# Editing a nanobody against KaiB

The target is KaiB from Nocardioides sp., or possibly one domain of it, a relative of the cyanobacterial circadian clock protein. The site spans a strand surface, nearby loops and parts of the helices, and is rich in charged side chains. All structures and binding effects described here were computed, and none was measured.

Target sequence: MSTHLFRLFVAGASPRSFRAQQSLEALVAAALPDEREVIEVIDVLERPDLAEEAGVVATPLVVRERPLPTRRVVGDLSDPFRLADALGLDRPLRSISKERPT

Starting nanobody: QVQLVESGGGLVQVGGSLRLSCVVSGSIPGPYLLGWYRQAPGKRREMVADIDNDGDAEYAGSVKGRFTISRDNAKKTSYLQMNNVKPEDTGVYYCRLASFEGYWGQGTQVTVSS

Here is the predicted structure of the unmutated complex.
Amino acid sequence: MSTHLFRLFVAGASPRSFRAQQSLEALVAAALPDEREVIEVIDVLERPDLAEEAGVVATPLVVRERPLPTRRVVGDLSDPFRLADALGLDRPLRSISKERPT
Amino acid sequence: QVQLVESGGGLVQVGGSLRLSCVVSGSIPGPYLLGWYRQAPGKRREMVADIDNDGDAEYAGSVKGRFTISRDNAKKTSYLQMNNVKPEDTGVYYCRLASFEGYWGQGTQVTVSS
């Protein structure tokens, strides 16, 4: 099982940026509990060069760079099932989705 | 402070070979990936290869079978062996270290002459 690599592009130290980071971290921890992952967080206001190189036109943006193929998802990252599907992490979401009304 | 220094770039004939090296100085807490990217004039920087701490490598389709990435964790060095080079391999090659903070080298030019 290879290491997963994500880049998270955010704009400034804002509550929206923090929530995006927390959403991604929680998803990755739940989806990949036994695997190594690397999450690089990039503030496009501090590193506009990296945003330009990656073709960032809106934030928050998550790019799964590893494993290939590359996956990109932009916008509201708050729905863990939609985020997982977009990033190809749909298989191991059991710990997130086990809550059910009885 | 983490720094990445590339070496080994230069002029190489079509069909030839070249080996790039990237030395990491400083300390990185936790796991990290080492990779090579390249940028041709007028194009976006693109992934060429990367390799994790356990030696598991991935390659862009355009270089698979011709290039080999490796790493020496004791020397904190990654290598890109470029075999059977083609004109489209011309560009500036950048070493990357991916962790919570990403680090890039300054780049080394590879020019494939016909």

Numbering is sequential along each chain and follows no antibody scheme. At the start, the binder's acidic CDR2 surrounded target R66, its CDR3 lay along target L5, E40 and V41, and its framework reached target E52, E53 and E65. Each candidate was made from the running best and compared with it.

## G102→N

Predicted binding after G102→N deteriorated sharply. In CDR3, glycine had hydrogen-bonded to target E40 through its backbone, whereas the asparagine variant could not be placed reliably. Glycine takes up very little room, so crowding is a plausible cause.

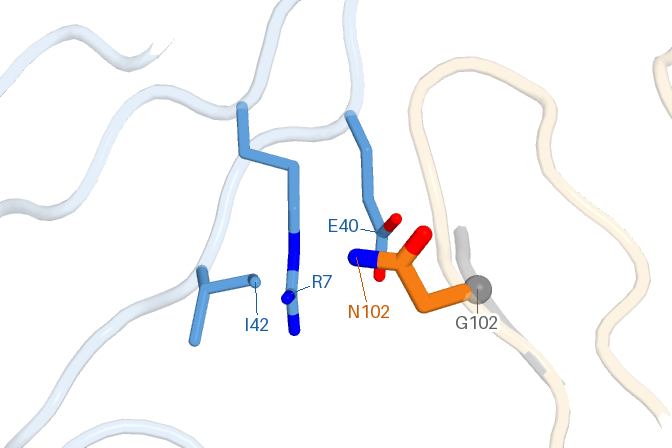
G102→N overlaid on the earlier pose near target R7, E40 and I42, with the old side chain gray, the new one orange and target residues blue. These views use one predicted model apiece and draw its polar contacts as dashes; the description keeps to bonds found in a majority of the models.

## D54→S

Taken alone, the D54→S variant was predicted to bind about as tightly as the running best. This CDR2 aspartate had formed a salt bridge with target R36, which serine only grazed. That charge pair appeared dispensable.

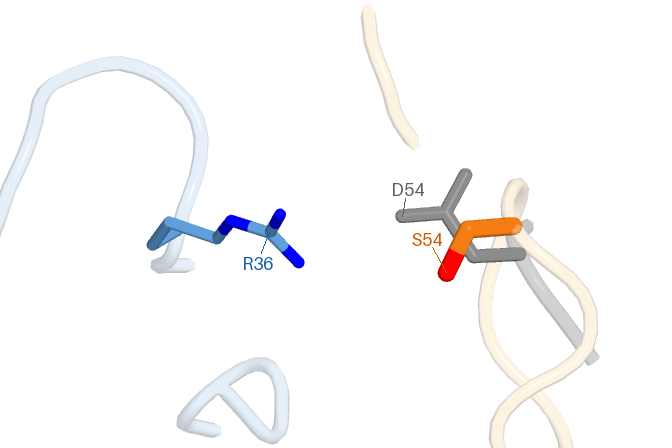
D54→S beside target R36.

## N53→L

Against the running best, N53→L tied on predicted affinity. The CDR2 asparagine had no consistent partner, and leucine merely brushed target R36, so the added hydrophobic surface probably found little to bury itself against.

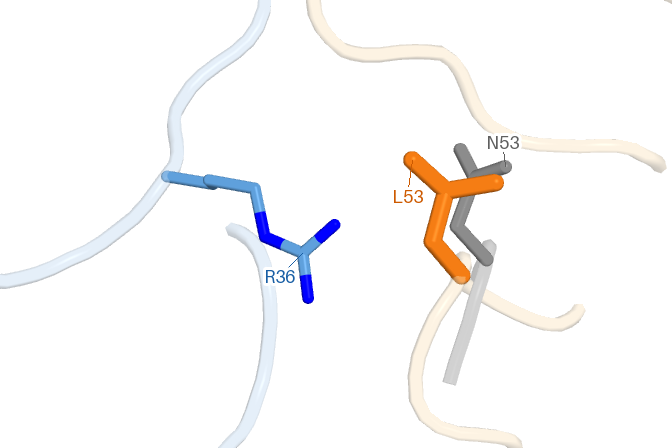
N53→L near target R36.

## F100→R

The modelled grip on the target tightened with F100→R. In CDR3, phenylalanine had rested against target V41 and shared a backbone hydrogen bond with it. Arginine instead formed a salt bridge with target E25. Binder R45 gained a backbone hydrogen bond to target E53, while binder G102 lost its bond to target E40. A long polar side chain may suit this acidic area better than an aromatic ring. This became the running best.

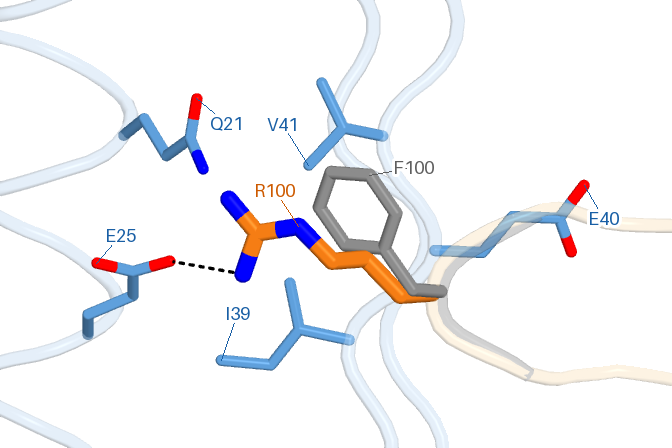
F100→R among target Q21, E25, I39, E40 and V41.

## E101→Q

For this binder, E101→Q was binding-neutral in the prediction. The CDR3 glutamate had only skimmed target E40, and glutamine had no lasting contact. Removing a negative charge near another might seem useful, but the two evidently interacted too little for it to matter.

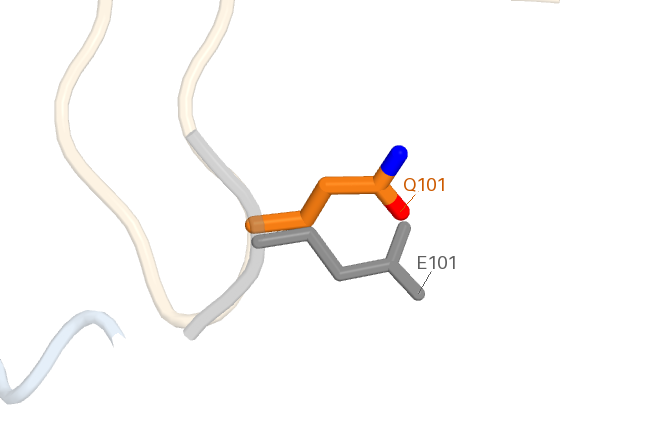
E101→Q, with no target residue close enough to be drawn.

## D52→L

Computed binding after D52→L deteriorated greatly, and no dependable pose emerged. This CDR2 aspartate had hydrogen-bonded to both the backbone and side chain of target T3, formed a salt bridge with target R66, and nestled against both. Leucine is similar in shape but offers none of that polar chemistry.

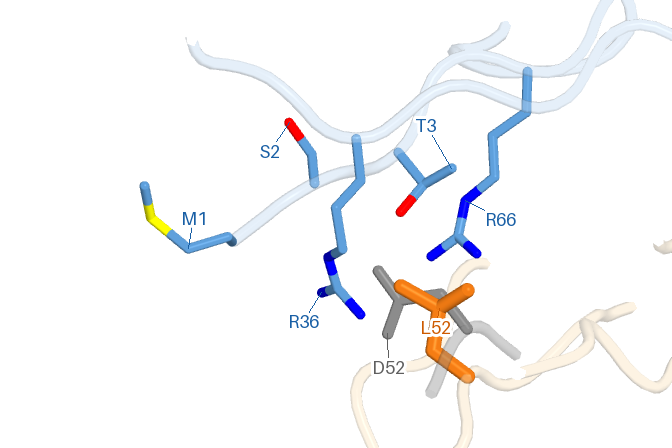
D52→L near target S2, T3, R36 and R66.

## E58→K

The E58→K variant was predicted to bind far less tightly than the running best. The CDR2 glutamate had lain against target R66, P67 and L68, pairing with the arginine and hydrogen-bonding to the L68 backbone. With lysine, the pose was uncertain. Losing those bonds probably hurt, and a positive charge beside the arginine may have added repulsion.

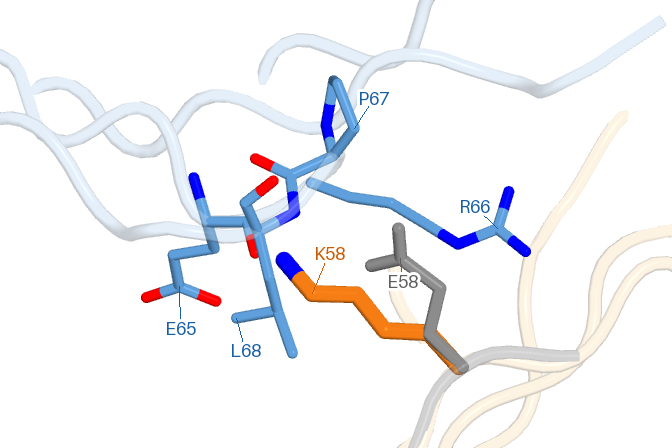
E58→K overlaid on the earlier pose beside target R66, P67 and L68.

## R96→Y

Against the running best, R96→Y tied on computed affinity. The CDR3 arginine had formed salt bridges with target E40 and E65, but sat close to the like-charged target R7. Tyrosine hydrogen-bonded to R7 and E40, and several neighboring contacts shifted. Relief from repulsion may have offset the lost salt bridges.

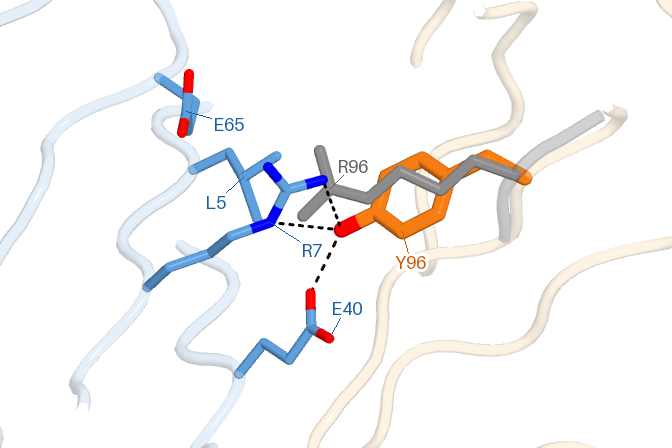
R96→Y among target L5, R7, E40 and E65.

## D56→Q + S99→W

The predicted grip loosened with D56→Q + S99→W. In CDR2, glutamine kept the backbone hydrogen bond to target R66, but lost the aspartate's salt bridge to it and the contacts with target S2. In CDR3, serine had lightly touched target V38, I39 and E40, while the much larger tryptophan only grazed V38. Either edit could have been responsible.

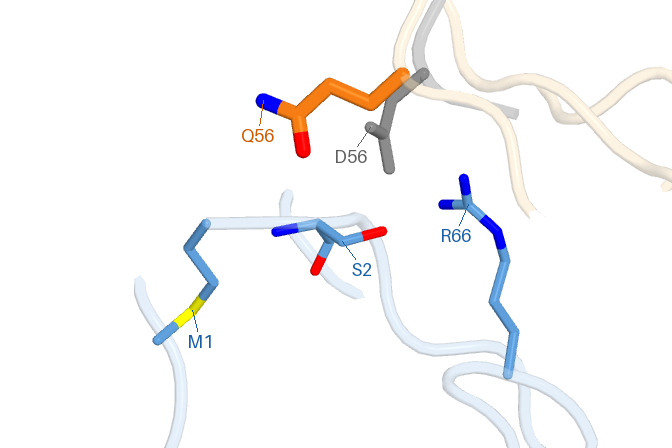
D56→Q, one edit of the pair, near target M1, S2 and R66.

## E58→W

For this binder, E58→W strongly hindered predicted binding. Tryptophan still leaned on target R66, but the salt bridge and the contacts with target P67 and L68 disappeared. Binder D52 also lost its salt bridge to that arginine. As with lysine, the likely lesson was that this position needed the carboxylate.

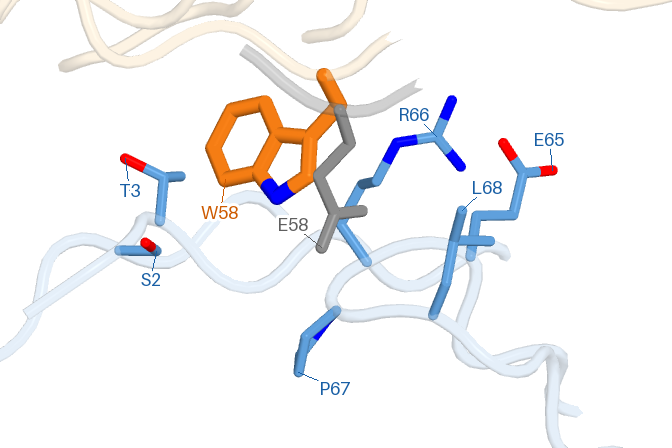
E58→W beside target E65, R66, P67 and L68.

## D50→F + R100→S

Modelled binding after D50→F + R100→S deteriorated severely, leaving no trustworthy pose. The edits removed the side chains that had paired with target R66 and E25, respectively. A bulky ring in the acidic CDR2 cluster was a reasonable suspect, but neither edit was tested alone.

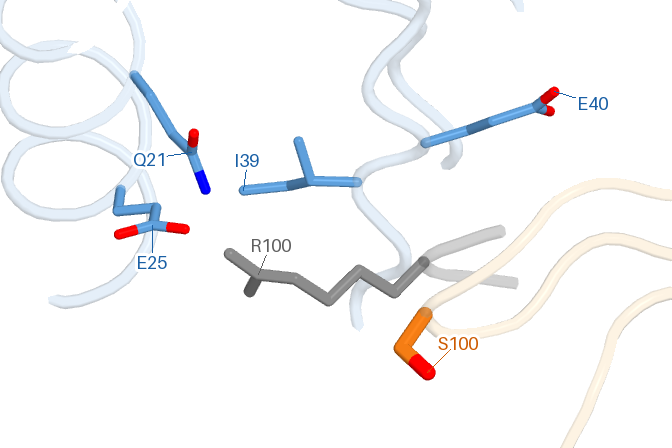
R100→S, one edit of the pair, overlaid on the earlier pose near target Q21, E25, I39 and E40.

## P31→I + R100→Q

The P31→I + R100→Q variant was expected to bind about as tightly as the running best. In CDR1, isoleucine brushed target V38 just as proline had. Glutamine gave up the salt bridge to target E25 and lay loosely along target V38 to V41, while binder G102 regained its bond to target E40. The E25 pairing therefore looked replaceable, at least in this combination.

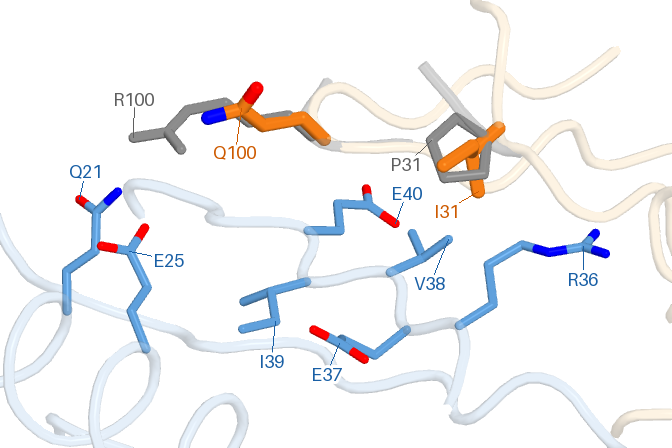
R100→Q and P31→I near target E25 and the stretch from R36 to E40.

## D54→L

Against the running best, D54→L tied on modelled affinity. Leucine traded the salt bridge with target R36 for a glancing touch. With both a small polar and a hydrophobic replacement tolerated, this position seemed peripheral.

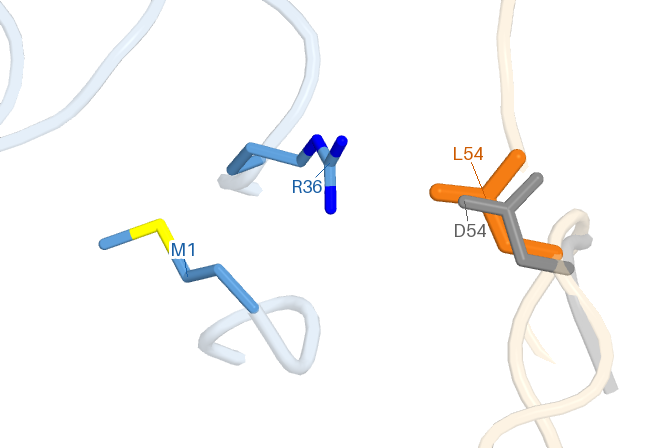
D54→L near target M1 and R36.

## D56→T

The computed grip neither tightened nor loosened with D56→T. Threonine kept the backbone hydrogen bond to target R66 while losing the salt bridge and the contacts with target S2. Glutamine had lost the same contacts, so their loss alone was unlikely to explain the setback with D56→Q + S99→W.

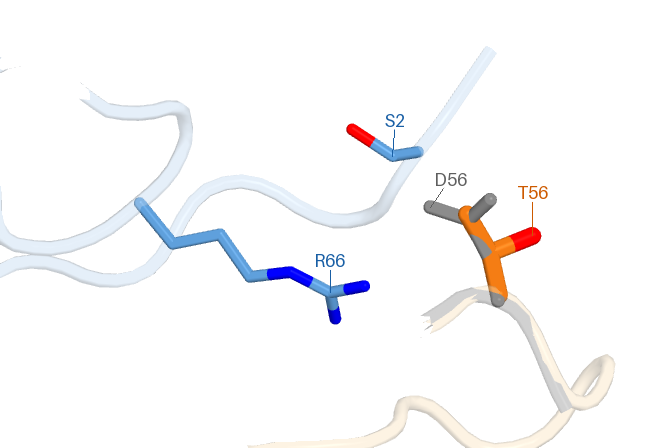
D56→T beside target S2 and R66.

## D56→S + S99→P

For this binder, D56→S + S99→P greatly hindered predicted binding, and the variant had no convincing pose. Serine removed the charge facing target R66, but threonine had done that harmlessly. Proline may have distorted CDR3 where it passed target V38 to E40, though the pairing left the cause unproven.

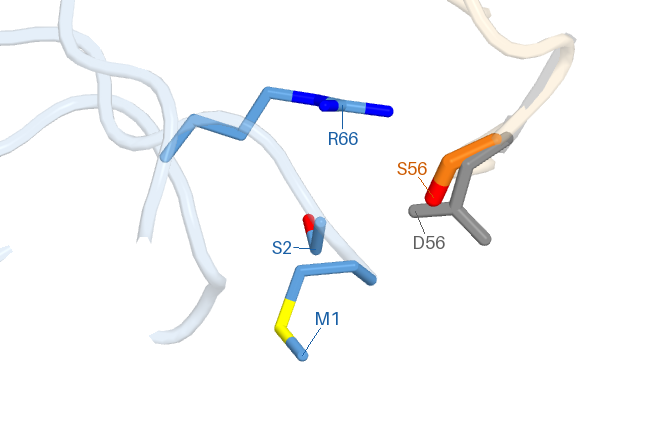
D56→S, one edit of the pair, near target M1, S2 and R66.

## D52→S

Predicted binding after D52→S deteriorated steeply. Serine only just reached target T3 and R66, without the aspartate's hydrogen bonds or salt bridge. Since leucine had also fared badly, neither bulk nor a small hydroxyl seemed able to stand in for the carboxylate.

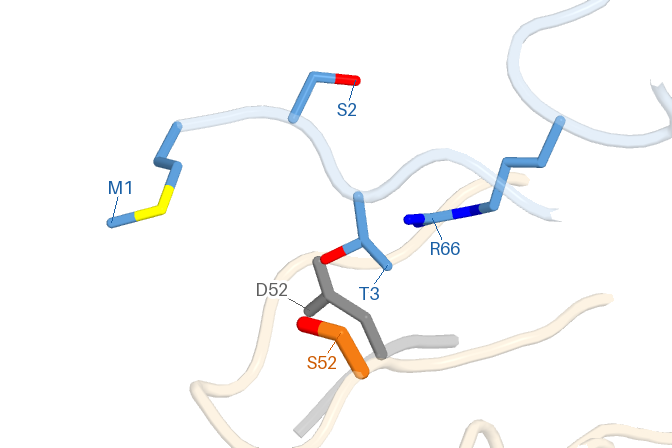
D52→S near target S2, T3 and R66.

## G102→R

Taken alone, the G102→R variant was predicted to bind much less tightly than the running best. Glycine had only skimmed target E40 in this background. Arginine formed salt bridges with target E40 and E65, but also approached the positive target R7, and binder R44 and R45 lost hydrogen bonds to target E52 and E53. Together with the asparagine result, this suggested limited room, perhaps compounded here by repulsion.

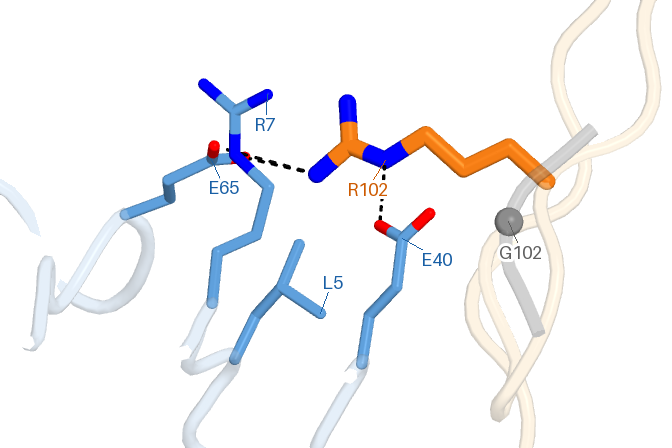
G102→R among target L5, R7, E40 and E65.

## L33→V

Against the running best, L33→V won on predicted affinity. In CDR1, leucine had packed against target L5, V38 and R66. Valine kept L5 and R66 and exchanged V38 for target T3. The shorter hydrophobic side chain may have fitted more snugly, although the contacts alone did not explain the gain. This became the running best, with R100 retained.

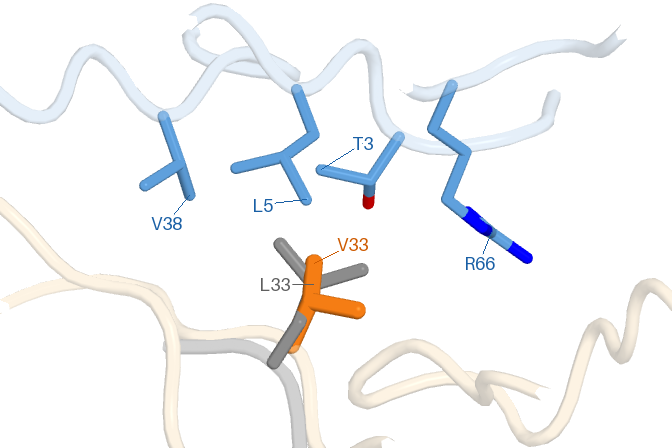
L33→V among target T3, L5, V38 and R66.

## E101→R + G102→S

The modelled grip tightened with E101→R + G102→S. Serine hydrogen-bonded to target E40 through its backbone, as glycine did in the running best, and added a bond from its hydroxyl. Arginine, like the glutamate before it, only grazed E40. Binder P31 came to rest against target E35, while binder V33 lost contact with target L5.

Serine may have been small enough to fit where asparagine and arginine were not, and the charge reversal at 101 may have suited the acidic surroundings. Neither edit was isolated, so the credit stayed shared. Both were carried forward.

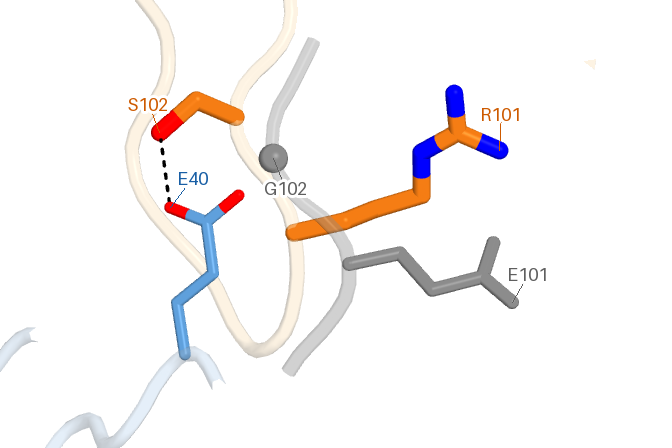
G102→S and E101→R beside target E40.

## The final design

The overall best carried L33→V + F100→R + E101→R + G102→S. It was predicted to bind far better than the starting nanobody, with a confidently modelled interface.

Final sequence: QVQLVESGGGLVQVGGSLRLSCVVSGSIPGPYVLGWYRQAPGKRREMVADIDNDGDAEYAGSVKGRFTISRDNAKKTSYLQMNNVKPEDTGVYYCRLASRRSYWGQGTQVTVSS

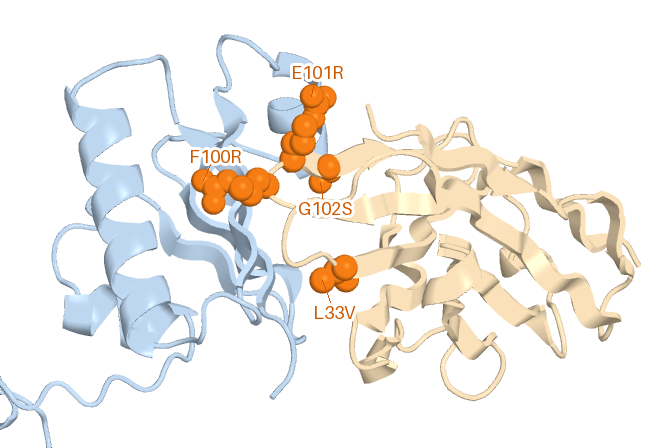
The whole final complex, with the target pale blue, the binder pale orange and side chains that differ from the start as orange spheres.

## What this target wants from a binder

Above all, the predictions favored an acidic cluster around target R66. Binder D52 and E58 carried it, each combining a salt bridge with hydrogen bonds to the nearby target chain, at T3 and L68 respectively. Binder D50 is prudent to keep, although it was only changed in a pair. Position 56 tolerated threonine, and positions 53 and 54 were permissive.

At binder position 33, the models preferred valine to leucine, packed against target T3 and R66. In CDR3, they favored long polar side chains at 100, though the salt bridge to target E25 was not among the final design's steady contacts. Position 102 suited a small residue able to hydrogen-bond to target E40, with serine doing best alongside R101. Position 96 accepted arginine or tyrosine. The framework residues R44 and R45 held target E52 and E53 in the final model but were never edited.

The predictions argued against removing the carboxylates at binder 52 and 58 or putting anything larger than serine at 102, and advised caution with tryptophan or proline at 99. Even a new salt bridge was no guarantee of better predicted binding when the side chain making it crowded in beside target R7.